The target is a cysteine hydrolase from Candidatus Methanofastidiosa.

Target sequence: MERYTLLIINMLNDFVYGKSKYEYARGIIGPIGEISNFFREHKFPIIYLCDAHLKNNDREIKILGEHAIDGTEGARIIDDIVPREGDYVIKKRKYSGFYGTELDELLREMEMKNLVFSGLLTSLSIRHTVADAYYRNYNCIILTNACCDVKNDLHLKSVLYIRDYYGANAVSTMNFPRLYVDREGI

Starting nanobody, numbered sequentially along the chain: EVQLVESGGGLVQAGGSLRLSCAASGFTVGDYAMYWYRQAPGKQRVVVASIYTDGGTRYSNSVKGRFTISRDNAKNTVYLQMNSLKPEDTAVYYCARDSIVGGRYSQHWGQGTQVTVSS

The predicted pose of the binder on its target:
């Protein structure tokens, strides 16, 4: 039986509800919640990847402005999809969830090969995490209605880029269960 | 052993106030993010208020402006001051501590305290 890890990227108070919120971020909360329930029902791991910046050190703060400062409420996962017992939470200081984190080690310890992507932004943290996953020979699936960007066209362009250049499969949260998990019995 | 004991719940008229207390043992409340959750009948638990190690606080939209989370490190206790209570606030209220060890998310919960707001 194939196993899948759900990555929930940057669903943080600053990005969904704070003054730096992204317009389309609230629209992916529902789909993320639904697919998270499916993953928990199947005992598939869920990993939250969360920006946790050092205010005076991180170059990203100078480029994009102050956001998700470690230890602040803005860096906390939104209460709508708060982690459950047994989920994983990994802090990151760069776009990629692999860079300078324990993500690769954790995935290898769990013997996981299939990564399912949700959250924000499709063109930044998602894309760069997919790139690092590709370099490490993970199979990547992007949940098209559970990811967002600053604009819908940038989101769509980024999905196509990830599909075409990293070989990711693009699927909706409504179709993922049938196409990847519950297809036994055909 | 980590323990969280909620108290202060009860029956109150709409518009009234209650103060919930969460007495903690086995850890120092100032070293962890602390939460108040509530669970209405037939619904899942949701966060209503959070207090972080830096003293920052966050509230759900449904309680913002009416509820105040605070802590007293000397008493190792977290509080939830609930003002302008509404029937929709009726729930079991839980104090919770989360932690991340080796990436693994874990939660410790109290037993909960019932709050009932009559119209």
């Amino acid at each position: 039986m194939e196993r899948y890890t759900l990555l929930i990227i940057n669903m943080l108070n600053d990005f969904v509800y704070g003054k730096s919120k992204y317009e389309y971020a609230r629209g992916i909360i529902g789909p993320i919640g639904e697919i998270s329930n499916f993953f928990r029902e199947h005992k598939f791991p869920i990993i939250y990847l969360c920006d946790a910046h050092l205010k005076n050190n991180d170059r990203e703060i100078k480029i994009l402005g102050e956001h998700a400062i470690d230890g602040t409420e803005g860096a906390r996962i939104i209460d709508d999809i708060v982690p459950r017992e047994g989920d994983y939470v990994i802090k990151k200081r760069k776009y990629s969830g692999f860079y300078g984190t324990e993500l690769d080690e954790l995935l290898r310890e769990m013997e996981m090969k299939n990564l399912v992507f949700s959250g924000l932004l499709t063109s930044l943290s998602i894309r760069h995490t997919v790139a690092d996953a590709y370099y490490r020979n993970y199979n990547c699936i992007i949940l098209t209605n559970a990811c967002c960007d600053v604009k819908n066209d940038l989101h769509l362009k980024s999905v196509l880029y990830i599909r075409d250049y990293y070989g990711a499969n693009a699927v909706s949260t409504m179709n993922f269960p049938r196409l990847y998990v519950d297809r036994e019995g055909i | 052993e980590v323990q969280l004991v909620e108290s202060g719940g009860g029956l109150v008229q709409a518009g009234g106030s209650l103060r919930l207390s969460c007495a903690a043992s086995g850890f120092t409340v100032g070293d962890y993010a602390m939460y108040w959750y509530r669970q209405a009948p037939g619904k899942q638990r949701v966060v209503v208020a959070s207090i972080y190690t830096d003293g920052g606080t966050r509230y759900s939209n449904s309680v913002k402006g009416r509820f105040t989370i605070s802590r007293d490190n000397a008493k190792n206790t977290v509080y939830l001051q609930m003002n302008s209570l509404k029937p929709e606030d009726t729930a079991v209220y839980y104090c919770a501590r989360d932690s991340i060890v080796g990436g693994r998310y874990s939660q410790h919960w109290g037993q909960g305290t019932q709050v009932t707001v009559s119209s």

All structures and changes in binding described here come from computation, not from experiment.

## Variant 1: Y35T+I100Y

In the binder, Y35 of CDR1 hydrogen-bonds to target R76, and I100 of CDR3 rests against target V89. What happens when they become threonine and tyrosine, respectively?

Predicted binding is greatly reduced, and the starting design remains the current lead. No reliable model of the complex emerges. Threonine may be too short to reach R76, or tyrosine too bulky beside V89, but the two effects cannot be separated.

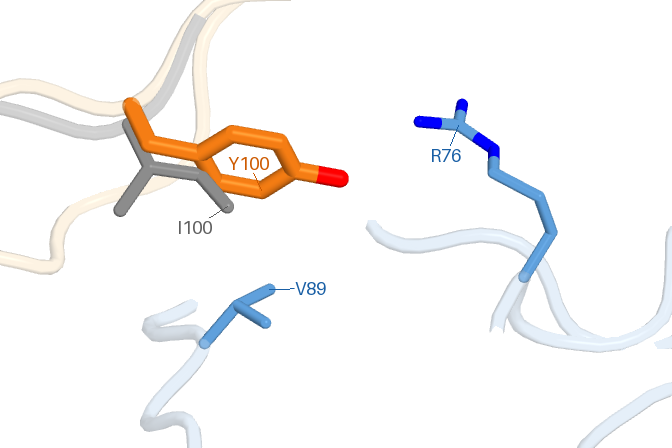
I100Y near target R76 and V89, with the old side chain in gray, the new one in orange and target residues in blue. In every panel, a dashed line is a polar contact in that particular model; some don't hold up in repeat predictions, and the text doesn't count them.

## Variant 2: Y105E

The binder's Y105, in CDR3, lies against target P83, R84 and V89, while its backbone hydrogen-bonds to those of target G86 and D87. How does glutamate fare here?

The replacement sharply reduces predicted binding and is dropped. The binder's placement becomes uncertain. Glutamate has the same backbone groups, so the likely cost lies in trading a broad aromatic surface for a charge beside proline and valine.

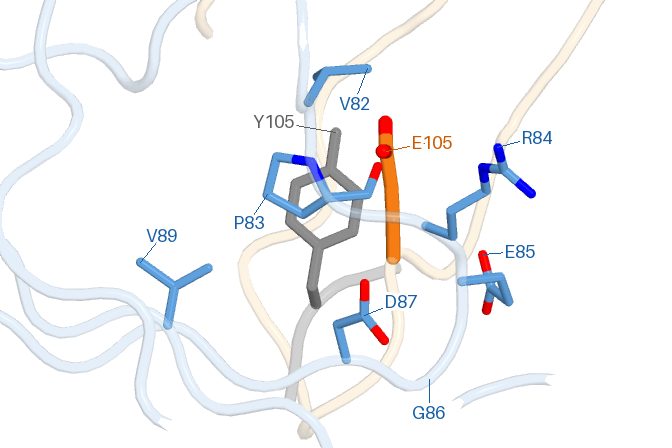
Y105E laid onto the earlier design's pose, beside target residues V82 through D87 and V89.

## Variant 3: Y35W

What if binder Y35, with its hydrogen bond to target R76, gives way to the larger tryptophan?

Predicted binding is essentially unchanged, so the current lead keeps tyrosine. W35 loses the hydrogen bond and touches target V82 instead. The new nonpolar contact may roughly repay the loss of the polar one.

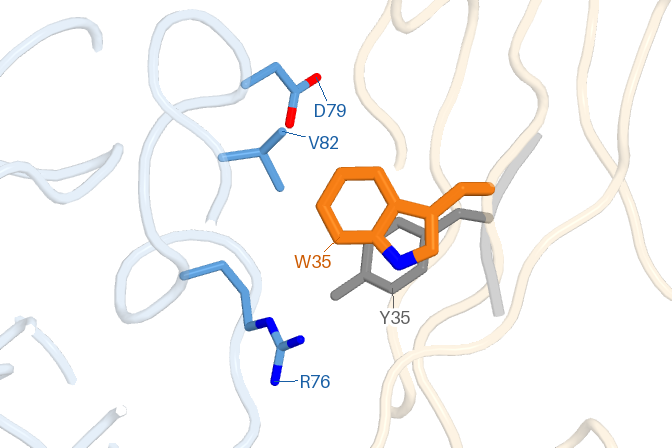
Y35W with target R76, D79 and V82.

## Variant 4: D54H+R104H

Binder D54, in CDR2, only grazes target G71 and T72. Binder R104, in CDR3, contacts target G86 and Y88 and hydrogen-bonds to the latter. What does histidine at both positions do?

Predicted binding is strongly reduced, and neither replacement is kept. There is no dependable pose to inspect. R104 has more contacts to lose, which makes it the likelier cause, but neither replacement is tested alone.

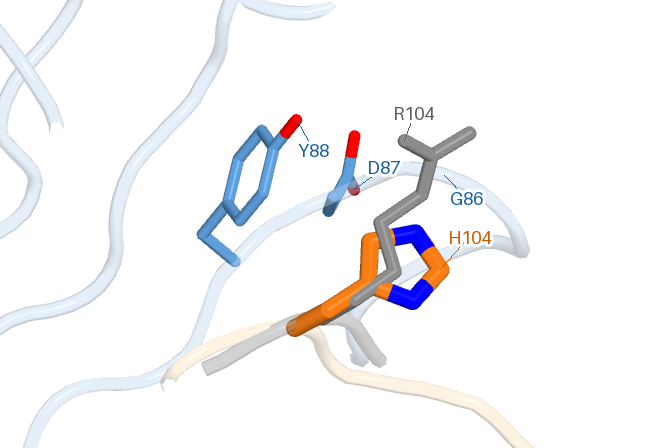
R104H with target G86, D87 and Y88.

## Variant 5: Y35E

Binder Y35 offers a neutral hydroxyl to the positively charged target R76. What follows when negatively charged glutamate takes its place?

The result is a large reduction in predicted binding, and the current lead stands. The modelled complex is too uncertain to show why. An opposite charge is evidently not enough, perhaps because glutamate's length puts its carboxylate where it cannot pair well.

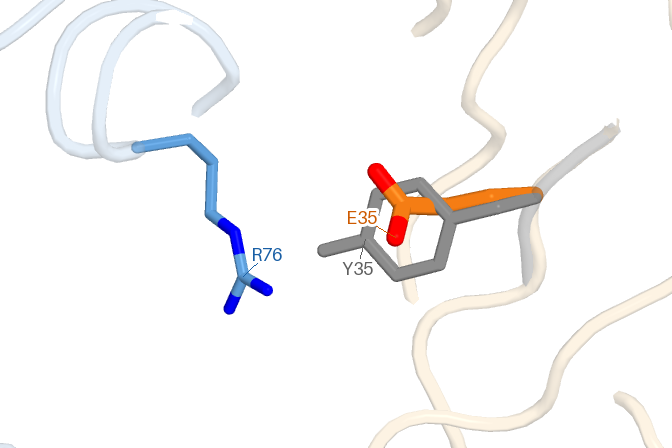
Y35E laid onto the earlier design's pose, with target R76.

## Variant 6: I100L

Binder I100 makes a hydrophobic contact with target V89. Does it matter if its isomer leucine stands in?

Predicted binding is reduced, and isoleucine stays. The new contacts cannot be assigned with confidence. Since the two residues have the same size and similar hydrophobicity, shape probably matters: isoleucine branches closer to the backbone, which may suit the loop or the fit against V89.

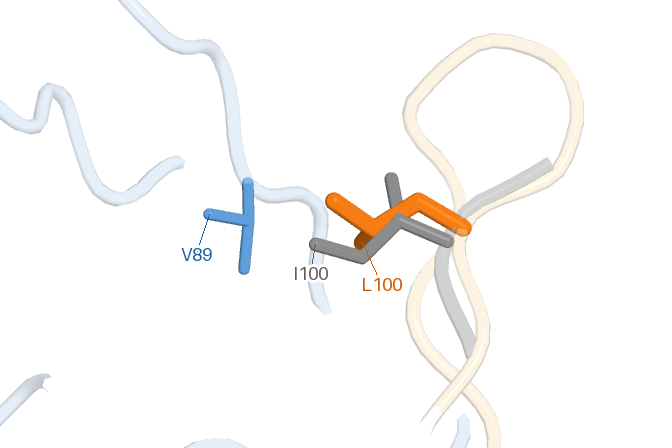
I100L beside target V89.

## Variant 7: Y52R

In CDR2, binder Y52 leans on target E73 and R76. How does arginine do between these oppositely charged neighbours?

It greatly reduces predicted binding and is set aside. No trustworthy pose results. Arginine could in principle pair with E73, but it may be repelled by R76, and it removes an aromatic ring that may support the packing.

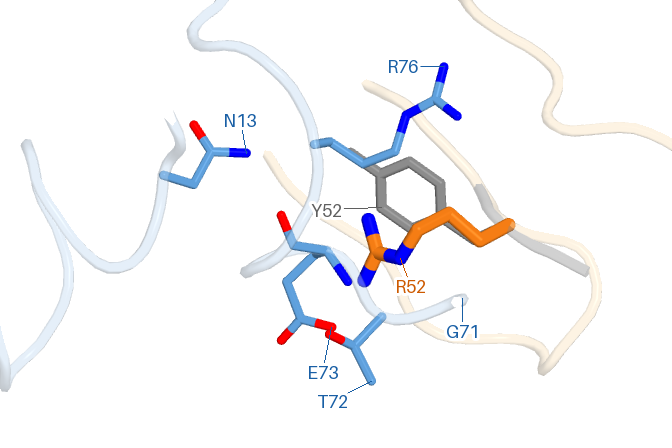
Y52R laid onto the earlier design's pose, with target N13, G71, T72, E73 and R76.

## Variant 8: D98S

Binder D98, in CDR3, forms a salt bridge with target R76. What is the effect of a small, neutral serine?

With serine, predicted binding is reduced, so D98 is retained. Although the variant's pose is unresolved, serine cannot form a salt bridge, and the lost charge pairing is the simplest explanation.

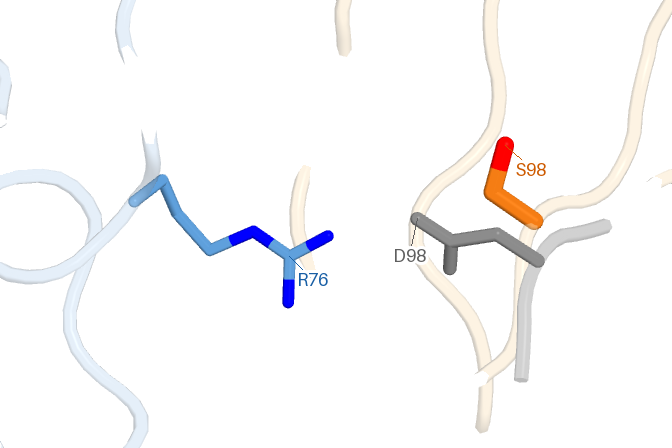
D98S with target R76.

## Variant 9: Y35D

Binder Y35 still hydrogen-bonds to target R76 in the current lead. What does aspartate do in its place?

Predicted binding is greatly improved, and this variant becomes the current lead. D35 forms a salt bridge with R76, giving that arginine an acidic partner in addition to binder D98. Glutamate carries the same charge with the opposite result, so the gain probably depends on geometry: aspartate, one methylene shorter, seems to hold its carboxylate at a suitable distance.

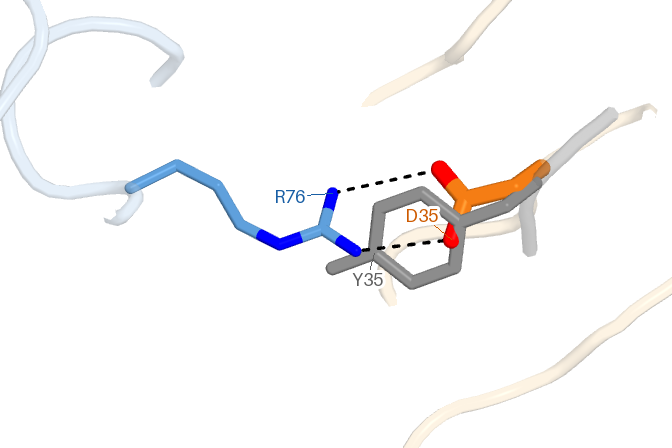
Y35D with target R76.

## Variant 10: R58K+G102R

Binder R58, in CDR2, contacts target N13 and E73 and forms salt bridges with target E73 and D79. Binder G102, in CDR3, just brushes target Y88. What comes of lysine at 58 together with arginine at 102?

The pair improves predicted binding, and both replacements join Y35D in the current lead. K58 lies against E73 and keeps the salt bridge to D79, while R102 makes only glancing contact with target Y88 and L106. Elsewhere, binder T53 gains packing against target G71, binder V47 leaves D79, and binder Q107 loses a backbone hydrogen bond to target E85. These contacts do not clearly explain the gain, and neither replacement can take the credit alone.

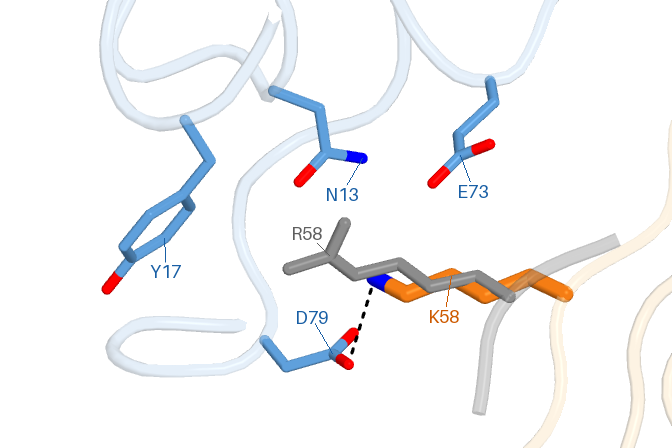
R58K with target N13, Y17, E73 and D79.

## Variant 11: T53I

Binder T53, in CDR2, sits against target G71 and hydrogen-bonds to its backbone through both backbone and side chain. What changes with isoleucine, which has no hydroxyl?

Predicted binding is about the same, and the current lead keeps threonine. I53 preserves the packing and the backbone bond, and binder D54 gains its own backbone bond to G71. The hydroxyl's bond appears either dispensable or offset by the new one.

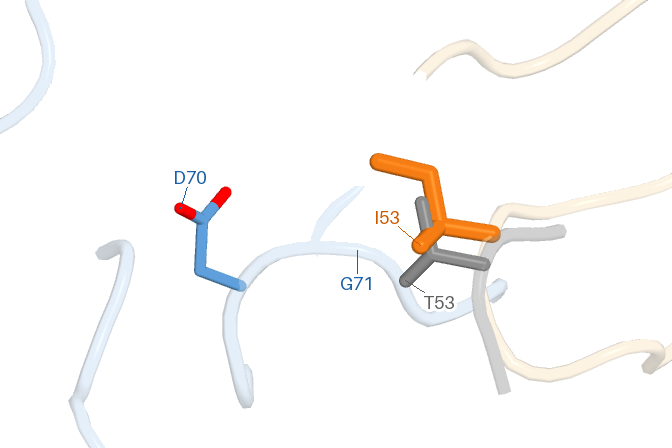
T53I with target D70 and G71.

## Variant 12: A33P

Binder A33, in CDR1, scarcely reaches target R76. How does the design respond to proline here?

Predicted binding is improved, and A33P is carried into the current lead. P33 settles against target G71. Its ring probably fills space beside a residue that has no side chain, and its restricted backbone may also steady the loop.

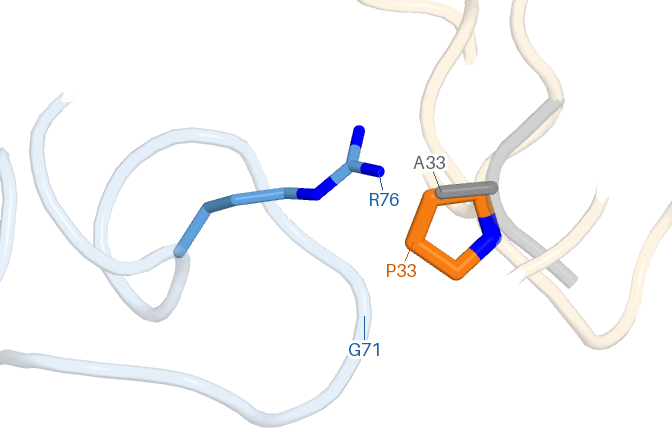
A33P with target G71 and R76.

## Variant 13: Y52S

In the current lead, binder Y52 rests on target T72 and E73. What happens if it shrinks to serine?

Predicted binding is severely reduced, so tyrosine remains. S52 touches only T72. Binder P33 and T53 lose their packing against target G71, and binder K58 loses a salt bridge to E73 that it makes in the current lead. New contacts appear from binder P33, V47 and D54 to target R76, D79 and G71, respectively, but apparently do not compensate. The ring may help to seat its neighbours.

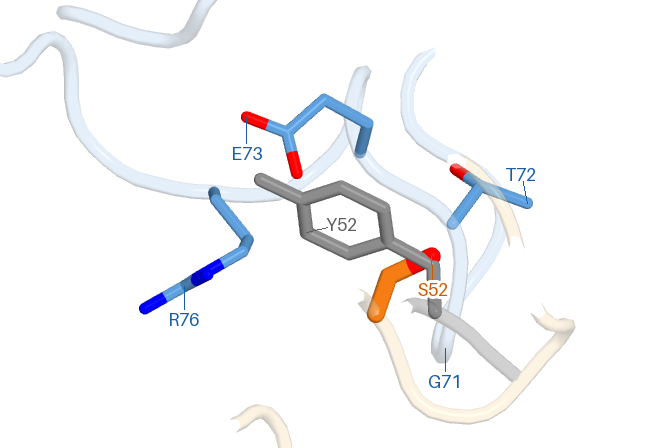
Y52S with target G71, T72, E73 and R76.

## Variant 14: Y52F+K58R

Binder Y52 contacts target T72 and E73, and binder K58 forms salt bridges with target E73 and D79. What if the first becomes phenylalanine and the second returns to arginine?

This leaves predicted binding effectively unchanged, and the variant is not adopted. F52 touches target T72, E73 and R76, while R58 maintains both salt bridges. Unless the two effects cancel, the tyrosine hydroxyl seems unimportant and either basic residue serves at 58.

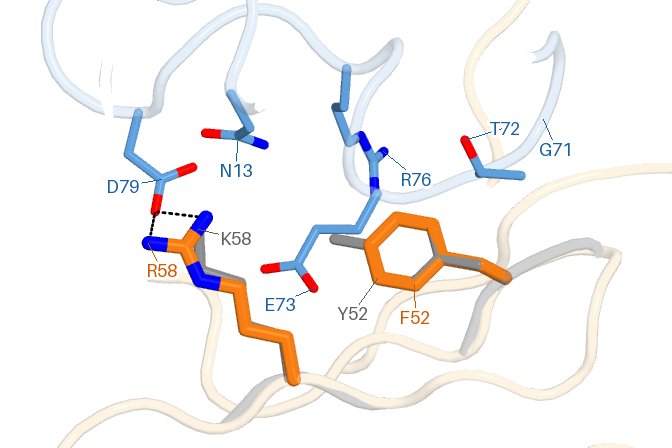
Y52F+K58R with target N13, G71, T72, E73, R76 and D79.

## Variant 15: Y52L

Leucine is hydrophobic but not aromatic. How does it compare with binder Y52 against target T72 and E73?

Predicted binding is much reduced, and the current lead holds. L52 reaches target T72, E73 and R76, and binder Q107 regains its bond to target E85. However, binder P33 and T53 no longer pack against target G71, and T53 loses its backbone-to-backbone bond there. Taken with the other replacements at 52, this suggests that a flat aromatic ring positions the surrounding loops in a way that a branched chain cannot.

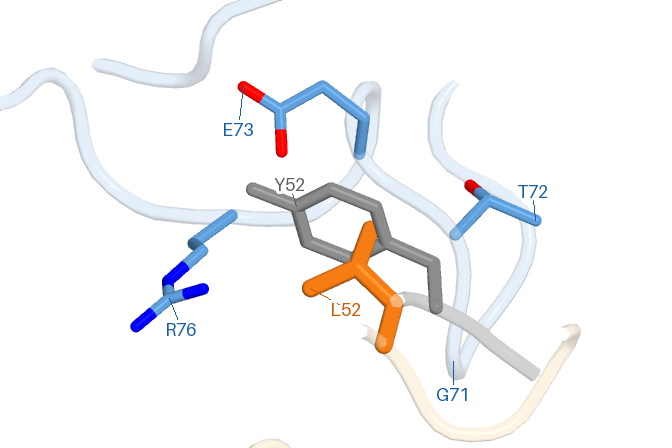
Y52L with target G71, T72, E73 and R76.

## What this target wants from a binder

The best design overall carries A33P+Y35D+R58K+G102R. Its predicted binding is greatly improved over the start, and its interface is modelled with confidence.

Final sequence: EVQLVESGGGLVQAGGSLRLSCAASGFTVGDYPMDWYRQAPGKQRVVVASIYTDGGTKYSNSVKGRFTISRDNAKNTVYLQMNSLKPEDTAVYYCARDSIVRGRYSQHWGQGTQVTVSS

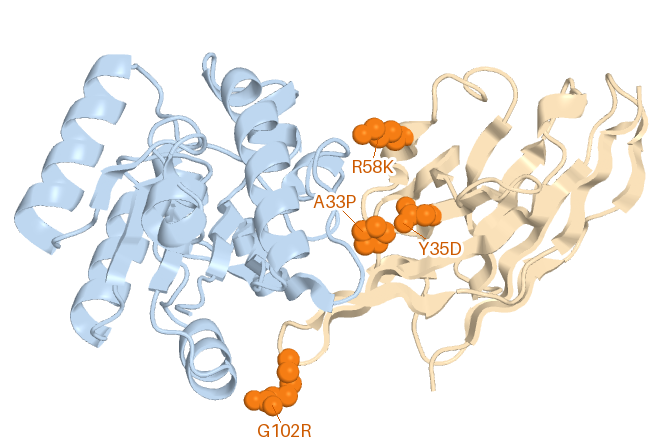
The whole final complex, with the target in pale blue, the binder in pale orange and the side chains that differ from the start as orange spheres.

The predictions favor well-placed charges. Target R76 is best served by aspartates at binder positions 35 and 98, and target E73 and D79 by lysine or arginine at 58. Binder R102 forms a salt bridge with target E109 in the final model, although its separate contribution is untested.

They also favor a close fit along target G71 to E73, with proline at binder position 33, an aromatic ring at 52 and a backbone hydrogen bond from 53, where threonine and isoleucine both serve. Along target P83 to V89, the favored CDR3 keeps I100 and Y105 for packing, R104 against target Y88, and backbone hydrogen bonds from G103 and Y105.

The predictions argue against glutamate at binder position 35 or 105, serine at 98, leucine at 100, and arginine, serine or leucine at 52. Y35T+I100Y and D54H+R104H are disfavored as pairs. Even close relatives, such as aspartate and glutamate or isoleucine and leucine, differ in predicted binding here, so side chains need to match this surface in length and shape as well as in chemistry.